# A nanobody against an acyl carrier protein

A lone tyrosine, set among small hydrophobic residues and flanked by acidic ones, marks the binding site on this target, an acyl carrier protein from Streptosporangiales. All structures and binding effects described here are computed predictions, not laboratory measurements.

Target sequence: MSGAQPDGVTVDAVVAVIRRHLAELLVMEPDEIDPDLPLTAYGLDSQSAVSLVAVLEDWSGAPIDAAIVFDRPSVAELAEAAVAAVQGRPAT

Starting nanobody: QVKLQQSGGGLVQPGGSLRLSCAASESISRNSVLGWYRQAPGNQRELVATIYPGGKLKYADSVKGRFTISRDNAKNTVYLQMNNLEPGDTAVYYCNLINYYGARDEDEYWGQGTQVTVSS

The predicted pose of the binder on its target:
């Protein structure tokens, strides 16, 4: 284990990280971001979405397959993938 | 089932202004994406302007600084203010609404189109 504690990373915690990042990028308040909507609903292009995955990798300490962004994930779906990566489970 | 009714087009001289309106038959959700597109004869439909959830605006480079998209939630209406019009702005303009209900569930609606002609 690289120092990460799997039970310390929850979907809600990752959603908060994503919301904060998107709010800064999009000049919005975090509570204006609905975690059930796809990232593309907020006009996030593929480059920015890949950069978001990199932010999550740095934050979590676990590799996340950036190809997920091409499946048009919601904030919640991306958060679930990040939690799965931390726990050693495949993203689905 | 949302209907988008457009108005405000017409003939205008270069340098002139027009305001396009697009009224929705229902309240427009804050999770909706609103846009204006245009199509000149022989060309593909192109994006002109967008309002994203949270109010972020995006414009095509060709109209930036001249066109302004806005919304009036009380009237369920989106507007396109077009200033300093050029002959290259001649096109049929369409409003667009996408309602998102989840990551994999959305509905898309189009207005009927309105002609804008910029000619001396």
């Amino acid at each position: 284990m690289s120092g990460a504690q799997p039970d310390g990373v929850t979907v809600d915690a990752v959603v908060a990280v994503i919301r904060r990042h998107l709010a800064e990028l999009l000049v919005m308040e975090p509570d204006e971001i609905d975690p059930d909507l796809p990232l593309t609903a907020y006009g996030l292009d593929s480059q920015s979405a890949v950069s978001l995955v990199a932010v999550l990798e740095d934050w979590s300490g676990a590799p996340i397959d950036a190809a997920i962004v091409f499946d048009r994930p919601s904030v919640a779906e991306l958060a679930e993938a990040a939690v799965a990566a931390v726990q050693g489970r495949p993203a689905t | 089932q949302v209907k988008l009714q457009q108005s405000g087009g017409g003939l205008v001289q270069p340098g002139g202004s027009l305001r396009l309106s697009c009224a929705a038959s229902e309240s427009i959700s804050r999770n909706s994406v609103l846009g204006w597109y245009r199509q000149a004869p022989g060309n593909q439909r192109e994006l002109v302007a967008t309002i994203y959830p949270g109010g972020k605006l995006k414009y095509a480079d060709s109209v930036k600084g001249r066109f302004t998209i806005s919304r009036d939630n009380a009237k369920n209406t989106v507007y396109l203010q077009m200033n300093n019009l050029e002959p290259g702005d001649t096109a049929v303009y369409y409003c667009n609404l996408i309602n998102y209900y989840g990551a994999r569930d959305e509905d898309e609606y189009w207005g009927q189109g309105t002609q804008v002609t910029v000619s001396s």

Numbering runs sequentially along each chain, not by an antibody scheme. Each candidate carries mutations made in the incumbent, the best nanobody so far.

At the start, the binder's three loops, CDR1, CDR2 and CDR3, together cover target L37, P38, A41, Y42 and G43. CDR3 also reaches a charged edge formed by target D36, D71, R72 and E77.

## CDR3 and CDR2 across the site

Sort G102W into one of three predicted bins: stronger binder, weaker binder, or no change.

Result: Much weaker binder. In CDR3, G102 only grazes target D36, L37 and P38, and with tryptophan there the nanobody cannot be placed reliably. The large ring probably lacks room.

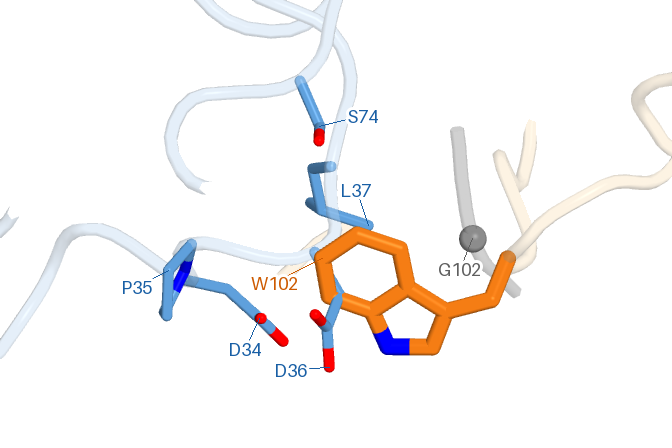
G102W laid onto the earlier pose near target D36, L37 and S74, with the old side chain gray, the new one orange and target residues blue. In every panel, a dashed line is a polar contact in that particular model; the discussion ignores those that don't recur across predictions.

What predicted consequence does K56T+R104Y have for binding?

Result: Binding becomes weaker. Binder K56 only brushes target L26, but R104 hydrogen-bonds to the backbone of target D71 and R72 and forms a salt bridge with E77. The candidate has no dependable pose. Losing arginine's charge is a plausible cause, though neither mutation is tested alone.

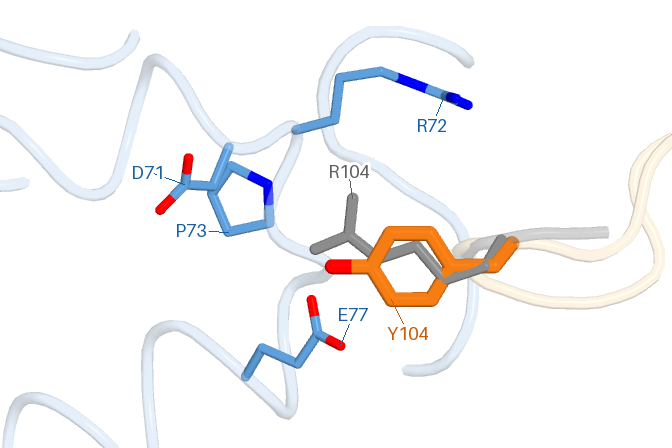
R104Y beside target D71, R72 and E77.

Would Y100W+A103S be expected to make the nanobody bind any differently from the incumbent?

Result: Yes, more weakly. Binder Y100 rests on target L37, P38 and A41, while binder A103 shares a backbone hydrogen bond with target D36. The candidate's placement is uncertain, so contacts cannot explain the decline.

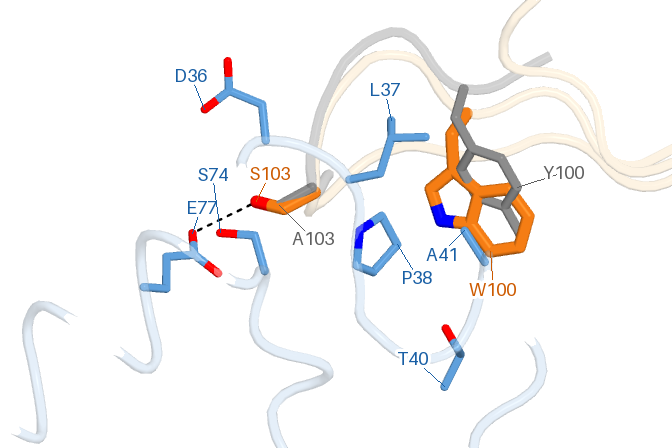
Y100W+A103S near target D36, L37, P38, A41 and E77.

Where does P53V+Y100W belong in the predictions: stronger binder, weaker binder, or no change?

Result: Much stronger binder, and the new incumbent. Binder P53 contacts target Y42; V53 adds target L37 and A41, including a backbone-to-backbone hydrogen bond with A41. W100 keeps the tyrosine's partners. Elsewhere, binder K56 gains contact with target G43, and binder E106 loses its salt bridge to target R72.

Unlike proline, valine has a backbone NH to donate, and its branched side chain suits a hydrophobic patch. That may explain the gain, but the result belongs to the pair, and both mutations carry forward.

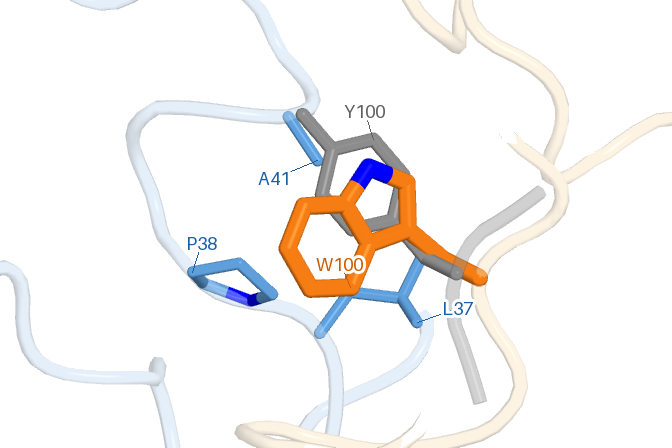
Y100W against target L37, P38 and A41.

What does A103S do to modelled binding?

Result: Essentially nothing, so the incumbent stays. Serine keeps the backbone bond to target D36 and adds a hydrogen bond to target E77. The new bond may merely replace one with water.

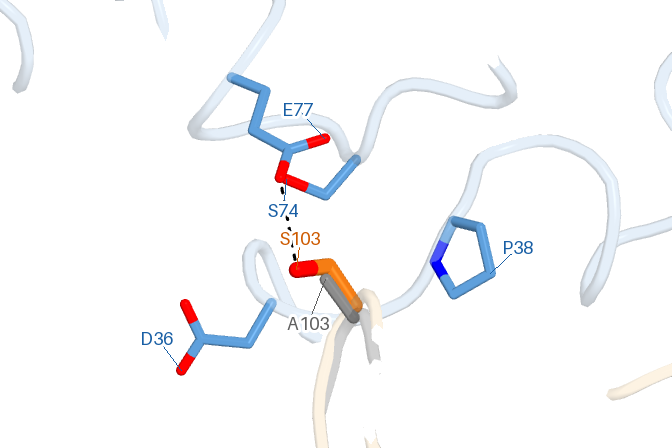
A103S beside target D36, S74 and E77.

## The hydrophobic patch and its CDR1 flank

Would R30Y+Y52Q change predicted binding relative to the incumbent?

Result: Yes, it is far weaker. Binder R30 hydrogen-bonds to the backbone of target E32, whereas Y30 only skims M28 and E32. Binder Y52 lies across target A41, Y42 and G43; glutamine gives up A41 and bonds to the backbone of T40. Either loss could matter, and the new bond apparently does not compensate.

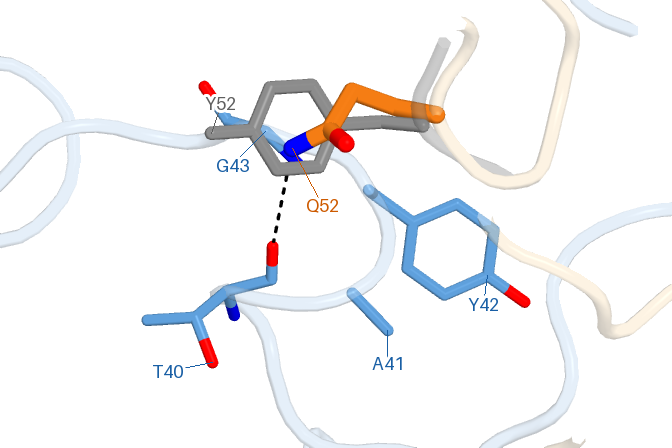
Y52Q beside target T40, A41, Y42 and G43.

Sort W100V by its predicted effect: stronger binder, weaker binder, or no change.

Result: Stronger binder, and the new incumbent, now carrying V53 and V100. Valine meets target L37, P38 and A41 just as tryptophan does, so the partners alone do not explain the gain. A compact hydrophobic side chain may fit this patch more comfortably.

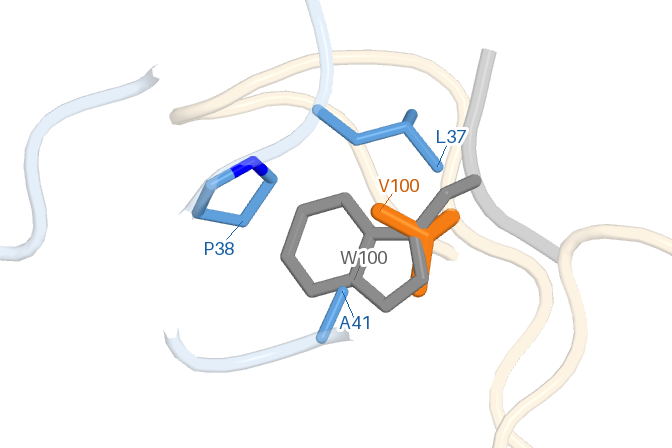
W100V against target L37, P38 and A41.

What consequence is computed for binding with N31H+G102A?

Result: Essentially none, and neither mutation is kept. H31 retains asparagine's contact with target L37 and adds D34. A102, like glycine, sits at the fringe of target D36 and P38, where a methyl group seems tolerable.

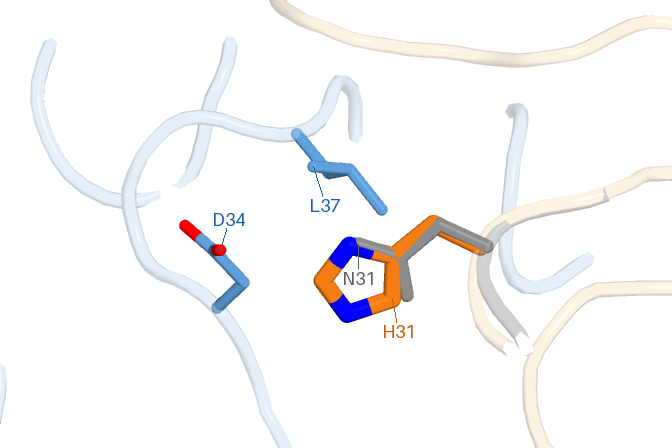
N31H near target D34 and L37.

## CDR2 around target Y42, and the CDR3 edge

Would G54R leave the nanobody binding any differently in the model?

Result: Yes, more weakly. Glycine hardly reaches target M28, while arginine lies against M28, E32 and Y42 and forms a salt bridge with E32. However, binder K56 loses the hydrogen bond it makes to the backbone of target G43 in the incumbent, and gains contact with L26. Disturbing the loop may cost more than the added contacts repay.

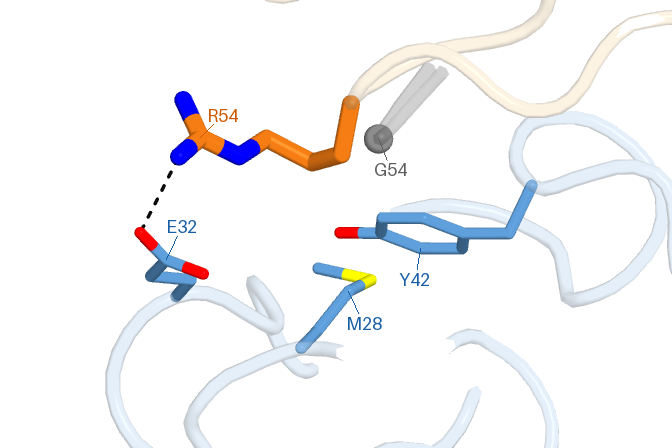
G54R beside target M28, E32 and Y42.

Which predicted bin takes Y52W+G102P: stronger binder, weaker binder, or no change?

Result: Weaker binder. W52 keeps target Y42 and G43 but loses A41, while binder V53 and K56 stop packing against target L37 and G43, respectively. P102 settles against target D36 and binder R104 against target R72, but these additions seem not to offset a looser CDR2.

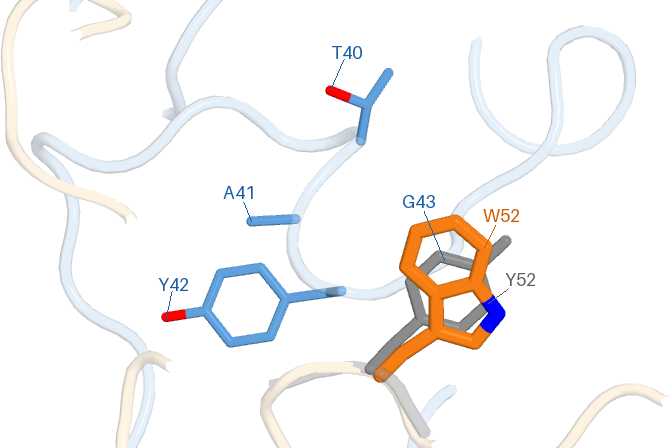
Y52W near target T40, A41, Y42 and G43.

What effect is Y52L+G102M expected to have on binding?

Result: Binding becomes much weaker. Leucine retains target Y42 and G43 but not A41, and binder K56 loses both its packing and its hydrogen bond with target G43. M102 leans on target D36. Hydrophobicity alone may be insufficient at position 52, although methionine could share the blame.

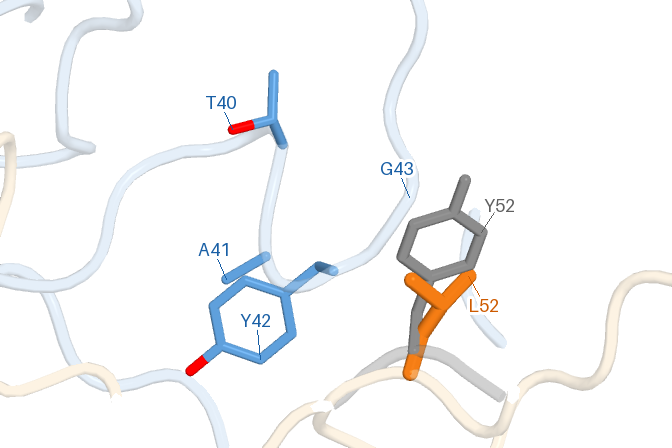
Y52L near target T40, A41, Y42 and G43.

Would R104Y+E106P make any difference to computed binding?

Result: Yes, it is far weaker. In the incumbent, R104 engages target D71, R72 and E77, and E106 again forms a salt bridge with target R72. Neither replacement holds a lasting contact, although binder R30 gains a hydrogen bond to the backbone of target E32. This edge appears to need complementary charges, and proline may also distort CDR3.

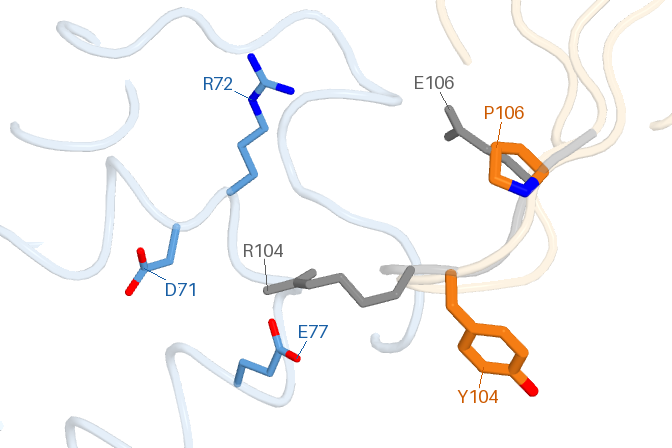
R104Y+E106P beside target D71, R72 and E77.

Sort G54Y+V100I into its predicted bin: stronger binder, weaker binder, or no change.

Result: Much weaker binder. Y54 reaches beyond glycine to lie on target M28 and E32, I100 keeps valine's partners, and binder K56 stops packing against target G43. The resemblance to G54R suggests that bulk at position 54 unsettles CDR2, but isoleucine's share is unknown.

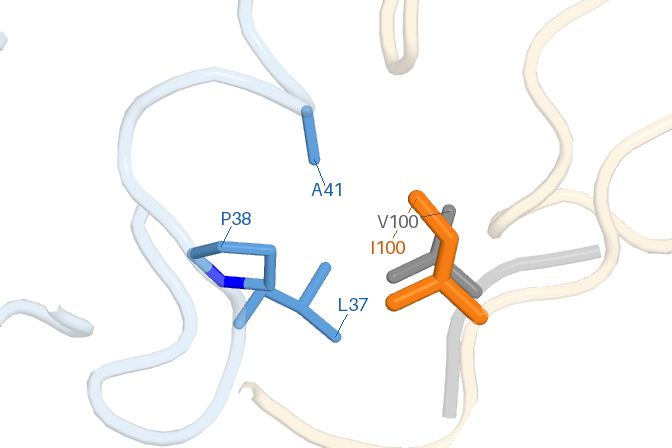
V100I against target L37, P38 and A41.

What consequence does Y52T+G102L have for predicted binding?

Result: Binding becomes much weaker. No trustworthy pose emerges, so there are no new contacts to inspect. Threonine may be too short to cover target A41 through G43 as tyrosine does, and leucine may crowd the space beside target D36.

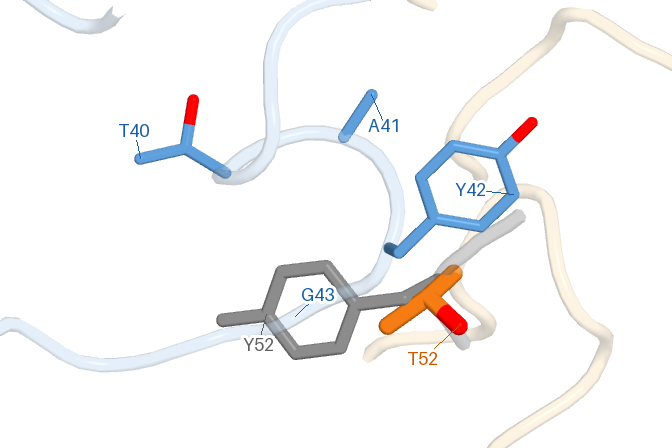
Y52T near target T40, A41, Y42 and G43.

Would G102D be predicted to bind any differently from the incumbent?

Result: No, essentially no differently, and glycine stays. Aspartate trades glycine's glancing contacts for firmer contact with target D36, while binder A103 gains target P38 and S74. Repulsion between the two aspartates may cancel any benefit.

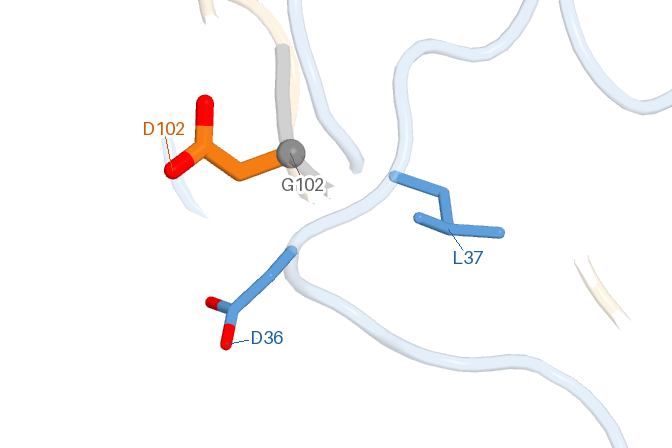
G102D beside target D36 and L37.

Where does the prediction put Y52H+K56V: stronger binder, weaker binder, or no change?

Result: Weaker binder. Histidine preserves tyrosine's contacts with target A41, Y42 and G43. V56 meets target L26 instead of G43, and binder K58 takes over the packing and hydrogen bond there. With so much preserved, the contacts do not clearly explain the decline.

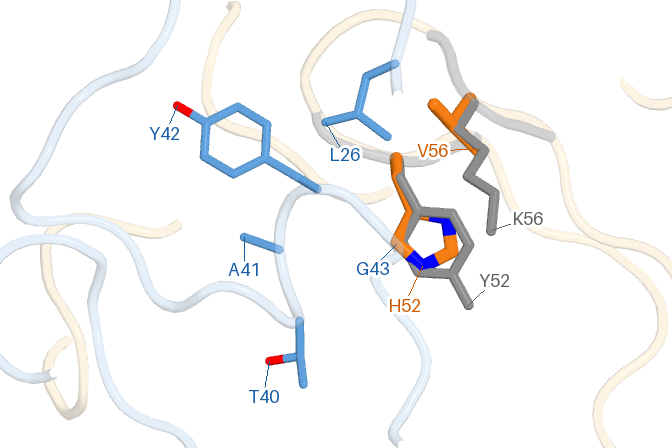
Y52H+K56V near target L26, A41, Y42 and G43.

## The whole interface

The best design overall differs from the start by P53V+Y100V. It is predicted to bind far more strongly, and its interface is modelled with confidence.

Final nanobody: QVKLQQSGGGLVQPGGSLRLSCAASESISRNSVLGWYRQAPGNQRELVATIYVGGKLKYADSVKGRFTISRDNAKNTVYLQMNNLEPGDTAVYYCNLINVYGARDEDEYWGQGTQVTVSS

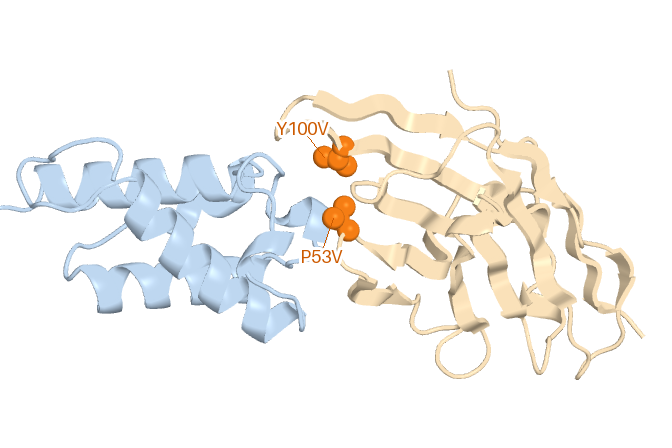
The final complex, with the target pale blue, the binder pale orange and the changed side chains, V53 and V100, as orange spheres.

The predictions favor compact hydrophobic side chains over target L37, P38 and A41. Valine is preferred to tryptophan at binder position 100, and V53 offers both packing and a backbone hydrogen bond, with binder N31 and V33 alongside. Around target Y42 and G43, they favor binder Y52 and K56. At the charged edge, they favor a positive R104, a negative E106 and the backbone bond from binder A103 to target D36. Support for Y52, V53, K56, R104 and E106 comes from paired mutations, so their individual importance is inferred.

The predictions disfavor bulky replacements for binder G54, tryptophan at 102, and removing the charges at 104 and 106. Extra contacts at the rim bring no predicted gain here, so a design does better to preserve the fit of CDR2 against the target's A41 to G43 stretch.